The target was a four helix bundle protein from Sphingobacteriaceae.

Target sequence: MSRLKADENPIVLKTFSFAVNAAKYCQVLQKSKDFPLANQLFKSSTSIGANVREAQNAESKADFIHKFKIAIKEVDETEYWLALCKELHNHSELPALNEQLIEIQKIINKIISTSKKA

Starting nanobody, numbered sequentially along the chain: EVQLQASGGGFVQPGGSLRLSCAASGATSGIKMVGWFRQAPGKEREFVSAINWRDSSRHYYADSVKGRFTISRDNSKNTVYLQMNSLRAEDTATYYCAWHKGGLSPSSYIYWGQGTQVTVSS

Folding the sequences together gives this model.
């Protein structure tokens, strides 16, 4: 296996956990028949972790930072989709998802800033 | 405080085109995402399109409008646009712009414009 398992760094695990929880919430959106919002949220929320995992295979420091900068853009877009879900549906799952996303945002920003210093 | 002014709606025949604009003023620092929603009478507000304010190459469309609508933005004018081509009767709705200003979660904020009416009728 070219990839580490459950002992990967915390941001990989946290973004995977978020992707799973966001995907479960997208099923709730589908039950509410908001297929467009469910589609957008699913794509953005799972893309955060995908870019974080790609960064684990980065070929340079610049490439590593670039992958995390893409991930932070996906975080910003996911924040938008969740804010819209709150405005339009106000489902009880949303506070926990927002809390996970905030933690992820802080960690990614720290990784980017620390990587630029080193 | 963000103030939004939406315009460009009107009456058009099927197959026609319209261009919506939504200009923002006030405290516009921190804008992350901007989009368009629509609401037909008796229906719920639905997503149409969105664009990343900081990276215009990142844009999104509802399946029902893909290939017909184009979102764009002009940062120098604090304005988002929706070019609507090949309009159909089912596109008839009030169109609202929605601006997202990031903040301390969960206090992220969506600002809504007052809406502009689009009527597609033969």
């Amino acid at each position: 296996m070219s990839r580490l398992k459950a002992d990967e760094n915390p941001i990989v695990l946290k973004t995977f956990s978020f992707a799973v929880n966001a995907a479960k919430y997208c099923q709730v959106l589908q039950k509410s028949k908001d297929f467009p919002l469910a589609n957008q949220l699913f794509k953005s929320s799972t893309s955060i972790g995908a870019n974080v995992r790609e960064a684990q295979n980065a070929e340079s420091k610049a490439d590593f930072i670039h992958k995390f900068k893409i991930a932070i853009k996906e975080v910003d877009e996911t924040e938008y989709w969740l804010a819209l879900c709150k405005e339009l549906h106000n489902h009880s799952e949303l506070p926990a998802l927002n809390e996970q996303l905030i933690e992820i945002q802080k960690i990614i920003n720290k990784i980017i800033s620390t990587s630029k210093k080193a | 405080e963000v103030q939004l002014q939406a315009s460009g709606g009107g009456f058009v025949q099927p197959g026609g085109s319209l261009r919506l604009s939504c200009a923002a003023s006030g405290a516009t620092s921190g804008i992350k995402m901007v989009g368009w929603f629509r609401q037909a009478p008796g229906k719920e507000r639905e997503f149409v399109s969105a664009i990343n304010w900081r990276d215009s190459s990142r844009h999104y469309y509802a399946d029902s409008v893909k290939g017909r609508f184009t979102i764009s933005r002009d940062n120098s004018k604090n304005t988002v646009y929706l070019q609507m081509n090949s309009l159909r009767a089912e596109d008839t709705a009030t169109y609202y712009c929605a601006w997202h200003k990031g903040g301390l979660s969960p206090s992220s904020y969506i600002y809504w414009g007052q809406g502009t009416q689009v009527t597609v009728s033969s």

All structures and binding effects here were computed, not measured.

The first mutant put lysine in place of the binder's Val34, which grazed target Tyr80, and aspartate in place of Ser108, which hydrogen-bonded to target Glu79. Against the template (the best design so far), it was predicted to be a far poorer binder. No reliable pose emerged, possibly because aspartate repelled that glutamate.

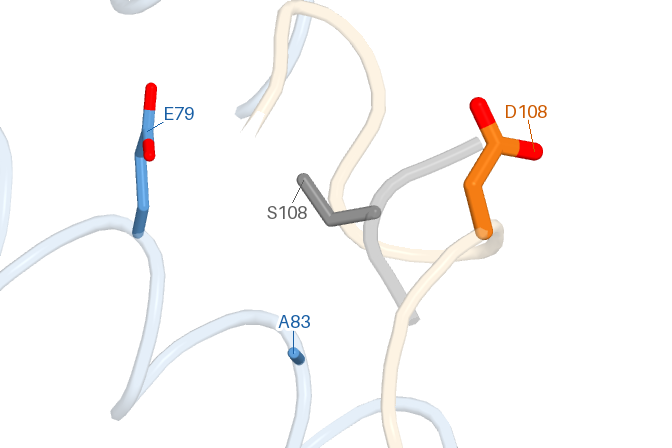
Aspartate (orange) in place of Ser108 (gray), with target Glu79 and Ala83 (blue). Dashes in these pictures mark polar contacts in a single prediction; the text follows the consensus of the predictions, so the two can differ.

At the same sites came leucine in place of Val34 and glycine in place of Ser108. Once they were introduced, the modelled interaction weakened. Leucine made no lasting contact, and glycine only brushed target Ala83. Hydrogen bonds to target Glu77, Glu79 and Tyr80 disappeared, which probably accounted for the decline.

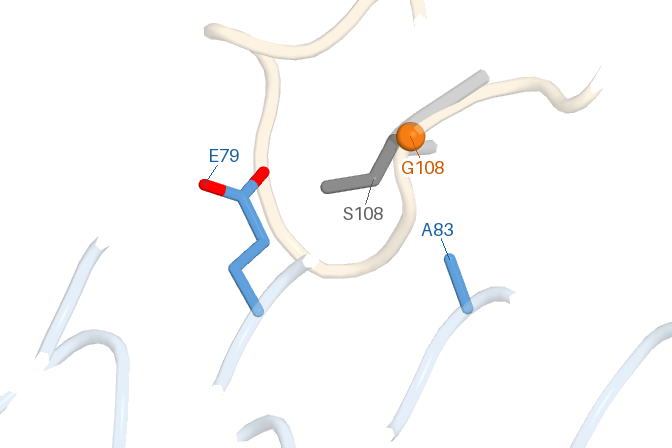
Glycine in place of Ser108, with target Glu79 and Ala83.

Next, serine went in place of Ala50, which rested on target Trp81, and glutamine in place of Ile110, which lay against target Tyr80, Ala83, Leu84 and Glu87. With these applied, predicted binding went down sharply. The pose was uncertain, but both swaps added polarity at largely hydrophobic contacts, a plausible cost.

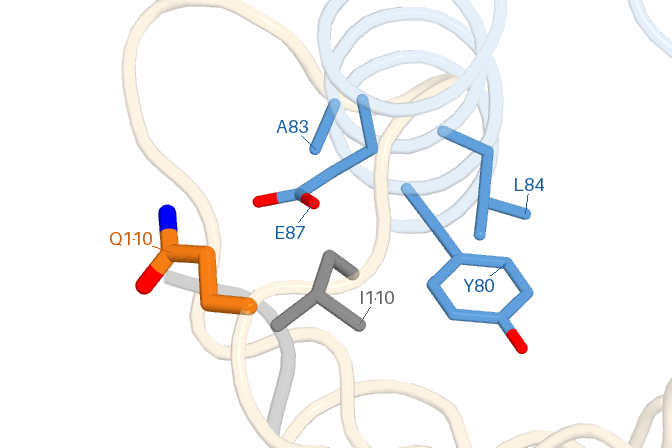
Glutamine in place of Ile110, overlaid on the template's pose, with target Tyr80, Ala83, Leu84 and Glu87.

Another mutant had arginine in place of Trp53, which lacked a stable contact, and phenylalanine in place of His100, which leaned on target Glu79 and Tyr80. This one was a drop, predicted to bind far worse. No dependable complex was found. Histidine's polar atoms may have mattered, though neither swap was tested alone.

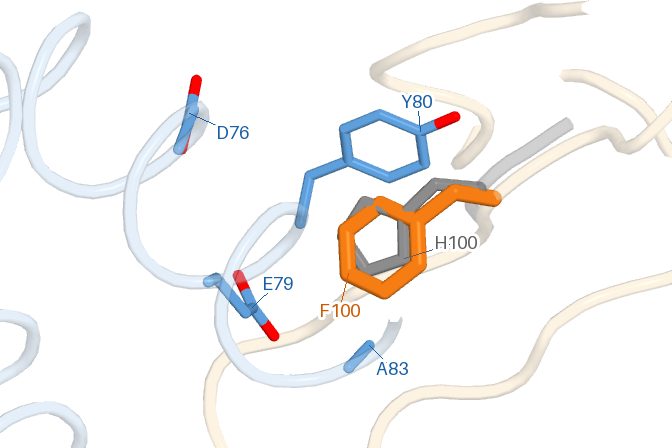
Phenylalanine in place of His100, with target Asp76, Glu79, Tyr80 and Ala83.

Isoleucine in place of Asn52, a hydrogen-bond partner of target Glu77, came with alanine in place of Gly103, which skimmed target Glu79. The predicted effect was much weaker binding. The binder could not be placed reliably, perhaps because isoleucine's side chain cannot hydrogen-bond.

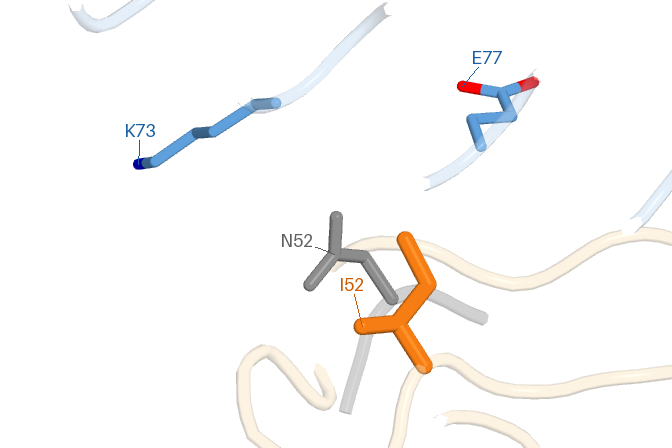
Isoleucine in place of Asn52, with target Lys73 and Glu77.

Then came serine in place of Gly35, whose backbone hydrogen-bonded to target Tyr80, and glycine in place of Ala98, which just reached that tyrosine. All told, the mutant was expected to bind far more weakly. Without a trustworthy pose, a disturbed fit around the ring was only a guess.

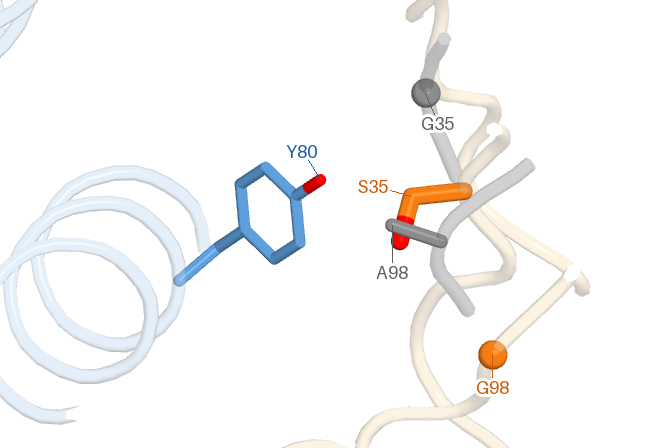
Serine in place of Gly35 and glycine in place of Ala98, with target Tyr80.

Arginine went in place of His100, beside target Glu79 and Tyr80, and valine in place of Ser105, which brushed target Ile102. Against the template, this was predicted to leave a much poorer binder. No clear pose formed. An acidic neighbour makes arginine tempting, but the site may have needed a ring.

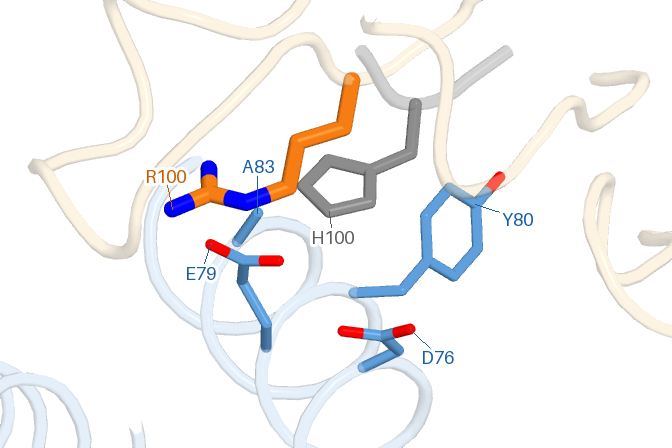
Arginine in place of His100, with target Asp76, Glu79, Tyr80 and Ala83.

The next mutant carried lysine in place of Ala50, against target Trp81, and isoleucine in place of Ala98, at the edge of target Tyr80. Once both were in, the computed interaction weakened greatly. No credible pose remained, suggesting too little room for larger side chains near those rings.

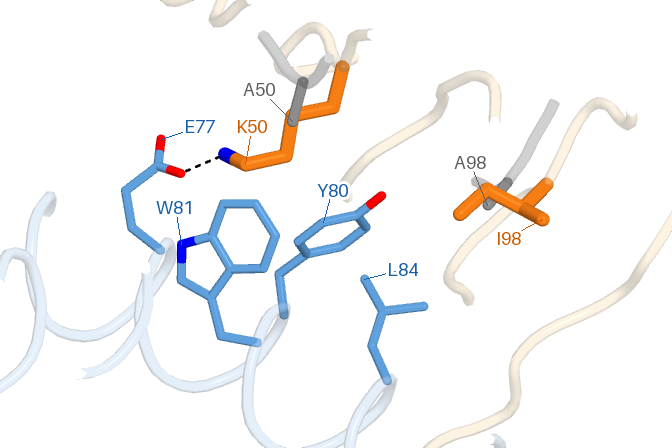
Lysine in place of Ala50 and isoleucine in place of Ala98, with target Tyr80 and Trp81.

In CDR2, tryptophan went in place of Asp55, salt-bridged to target Lys73, and lysine in place of Arg58, which touched that lysine and paired with target Glu74 and Glu77. With these applied, predicted binding went down. Tryptophan lay against target Lys73, and binder Lys58 preserved arginine's salt bridges. Losing aspartate's charge pair may have hurt, and contacts from binder Lys32, Met33 and Gly35 also slipped.

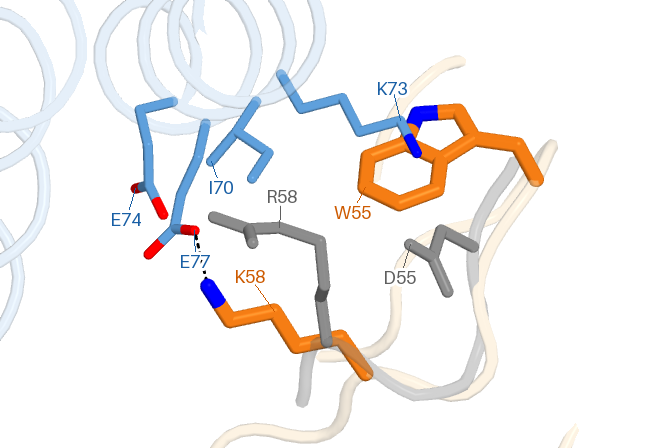
Tryptophan in place of Asp55 and lysine in place of Arg58, with target Lys73, Glu74 and Glu77.

Glutamate in place of Arg58, the partner of target Glu74 and Glu77, was combined with serine in place of Gly103, which grazed target Glu79. This was a keeper, predicted to bind better, and it became the template. The contacts did not readily explain why: binder Glu58 faced a like charge at target Glu77, and serine still only grazed its neighbour. Binder Trp112 gained a hydrogen bond to target Glu87 and contact with Leu88, perhaps offsetting the lost salt bridges and CDR1 contacts.

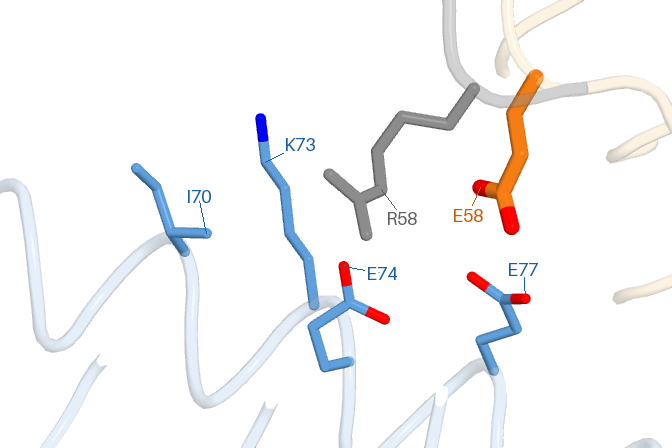
Glutamate in place of Arg58, with target Lys73, Glu74 and Glu77.

Tyrosine then went in place of His100, which now hydrogen-bonded to target Glu79 and rested on Tyr80, and lysine in place of Tyr109, which had no regular partner. The predicted effect was stronger binding, and both swaps were carried forward. The new tyrosine kept the hydrogen bond and spread across target Glu79, Tyr80 and Ala83, while lysine stayed unengaged. Binder Lys32 and the Ser103 backbone bonded to that glutamate as Ser108 let go. A ring with a polar tip plausibly suited this site, though the swaps were not separated.

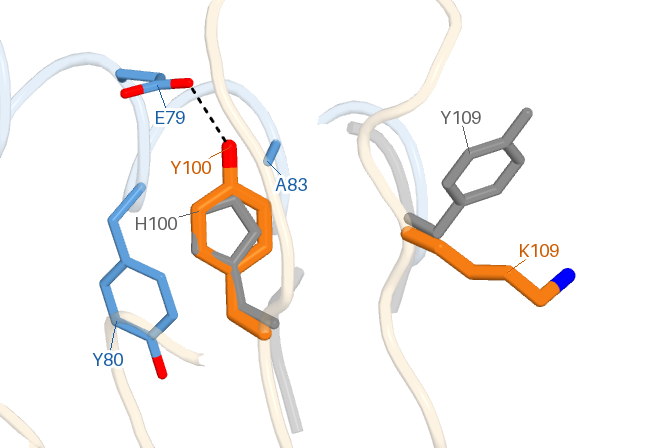
Tyrosine in place of His100 and lysine in place of Tyr109, with target Glu79, Tyr80 and Ala83.

Next were arginine in place of Gly102, which skimmed target Glu79, and isoleucine in place of Ser103, whose backbone bonded to it. All told, the mutant was predicted to bind much more weakly. Arginine salt-bridged to the glutamate, but isoleucine lost contact, and binder Leu104 gave up its backbone bond there and its hold on target Leu101 and Ile102. The new charge pair apparently could not repay an unseated loop.

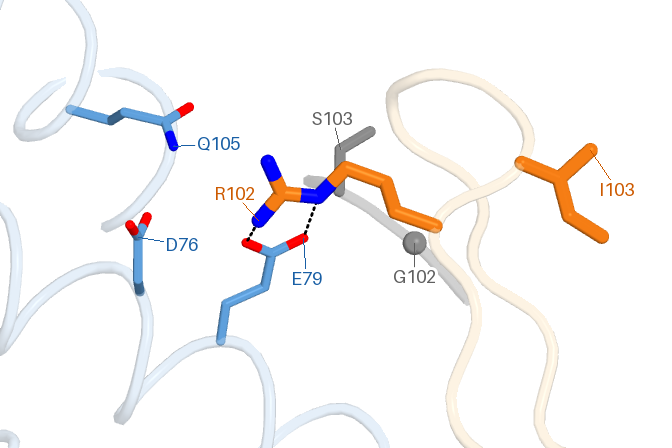
Arginine in place of Gly102 and isoleucine in place of Ser103, with target Asp76, Glu79 and Gln105.

One mutant combined aspartate in place of Gly35, leucine in place of Gly102 and phenylalanine in place of Leu104. The glycines had brushed target Tyr80 and Glu79 respectively, while Leu104 had nestled among target Glu79, Leu101, Ile102 and Gln105. Against the template, the prediction was a far poorer binder. Aspartate hydrogen-bonded to target Tyr80, the new leucine found no partner, and phenylalanine kept the packing without the backbone bond. Burying a charge and loosening the grip on target Glu79 were both possible causes.

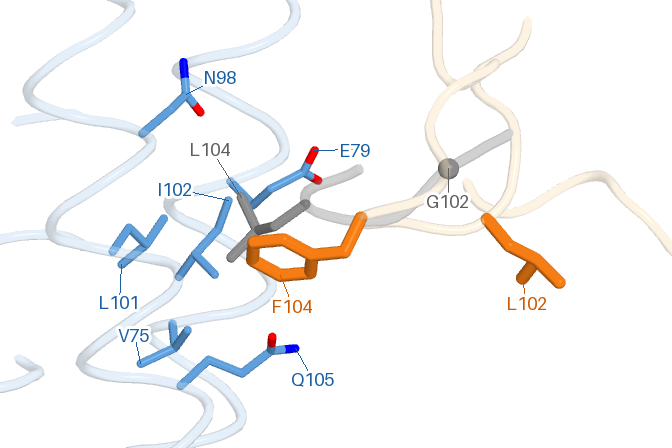
Phenylalanine in place of Leu104 and leucine in place of Gly102, with target Glu79, Leu101, Ile102 and Gln105.

Glycine in place of Tyr100, which covered target Glu79, Tyr80 and Ala83, accompanied tyrosine in place of Ser103, a backbone partner of that glutamate. Once these were introduced, the modelled interaction weakened severely. No convincing pose survived, suggesting that a ring further along the loop could not replace the one removed.

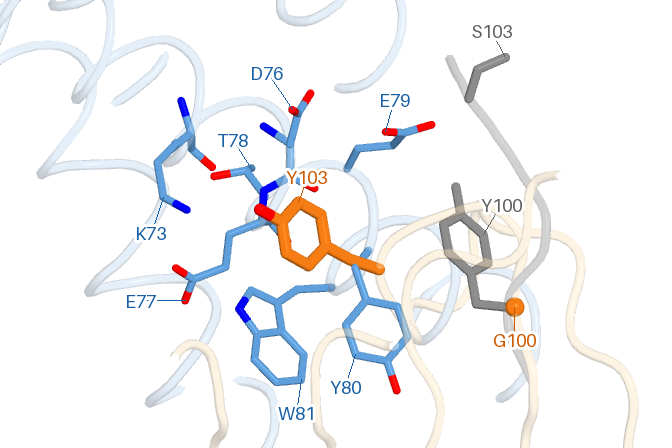
Glycine in place of Tyr100 and tyrosine in place of Ser103, overlaid on the template's pose, with target Asp76, Glu79 and Tyr80.

Leucine went in place of Met33, which lay on target Tyr80, and proline in place of Ser103, bonded to target Glu79. With this pair applied, expected binding fell steeply. The pose was unresolved. Proline lacks a backbone NH and may have broken that bond, though leucine could also have contributed.

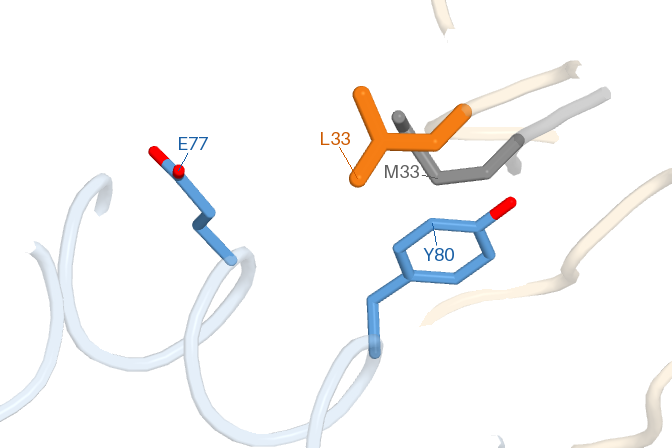
Leucine in place of Met33, with target Glu77 and Tyr80.

Arginine in place of Trp53 and glycine in place of Ser108 were then paired, at sites with no lasting target contact in this template. The mutant was a keeper, computed to bind better, and became the template. Neither new residue engaged the target, and binder Leu104 lost its backbone bond, so the contacts left the gain unexplained. Both swaps had appeared in poorer mutants, but Ser108 had since stopped bonding to target Glu79, which may have made it dispensable.

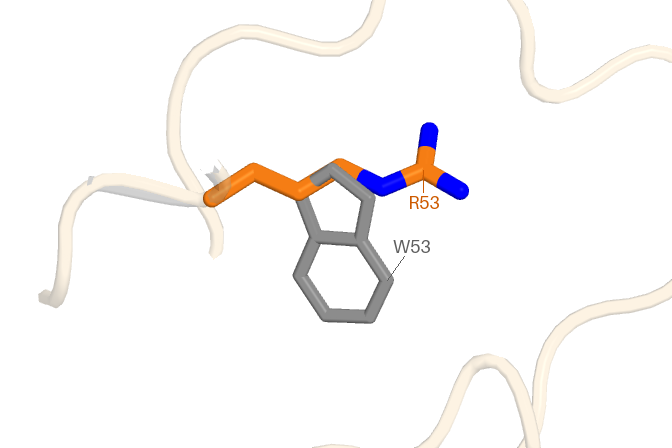
Arginine in place of Trp53, with no target residue near enough to draw.

Proline in place of Ser103, still bonded to target Glu79, was tried with valine in place of Leu104, which touched target Glu79, Leu101, Ile102 and Gln105. The expected effect was weaker binding. Proline only grazed the glutamate, and valine, probably too short, lost leucine's contacts.

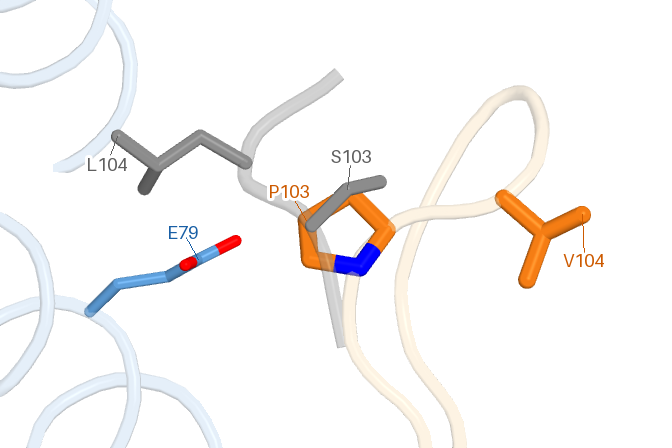
Proline in place of Ser103 and valine in place of Leu104, with target Glu79 and the template overlaid on the new pose.

Another mutant had tyrosine in place of Met33, on target Tyr80, serine in place of the unengaged Val34, and leucine in place of Ile110, on target Ala83, Leu84 and Glu87. All told, it was predicted to bind more strongly and was kept. Tyrosine spanned target Glu77 and Tyr80, serine brushed the latter, and leucine held target Leu84 and Glu87. Binder Arg45 and Ser105 also reached target Leu88 and Ile102 respectively. Broader packing may have helped, but no single swap could be credited.

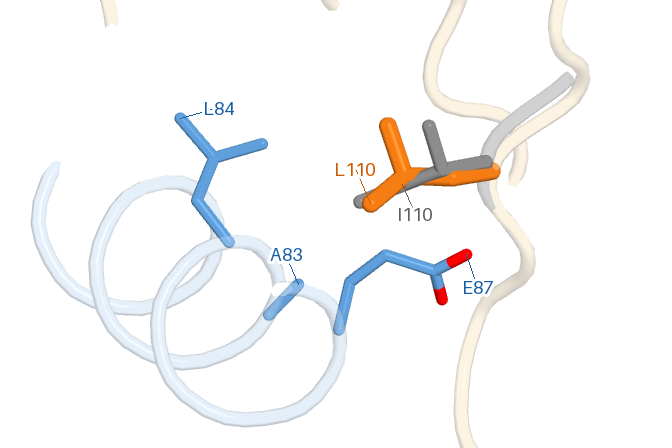
Leucine in place of Ile110, with target Ala83, Leu84 and Glu87.

That mutant was the best overall, predicted to bind far better than the starting nanobody: EVQLQASGGGFVQPGGSLRLSCAASGATSGIKYSGWFRQAPGKEREFVSAINRRDSSEHYYADSVKGRFTISRDNSKNTVYLQMNSLRAEDTATYYCAWYKGSLSPSGKLYWGQGTQVTVSS

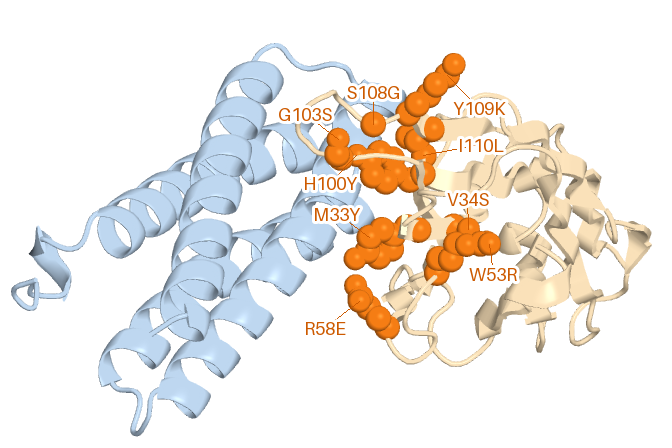
The final complex, with the target pale blue, the binder pale orange and side chains changed from the start as orange spheres.

Overall, the predictions favored aromatic rings with polar tips at binder positions 33, 60 and 100, covering target Glu77 and Glu79 to Trp81. Target Glu79 was best met by binder Lys32, Tyr100 and the backbone of Ser103 and Leu104, with that leucine reaching target Leu101 and Ile102. Hydrophobic binder residues Phe37, Phe47, Leu110 and Trp112 covered the strip formed by target Trp81, Leu84 and Leu88. The salt bridges of binder Arg58 were not essential.

With the caution that swaps always came in groups, the predictions also favored keeping binder Gly35, Ala50, Ala98 and Gly102 as they were. They argued against losing the polar ring at 100, placing proline or bulky residues at 103, shortening 104 or making 110 polar.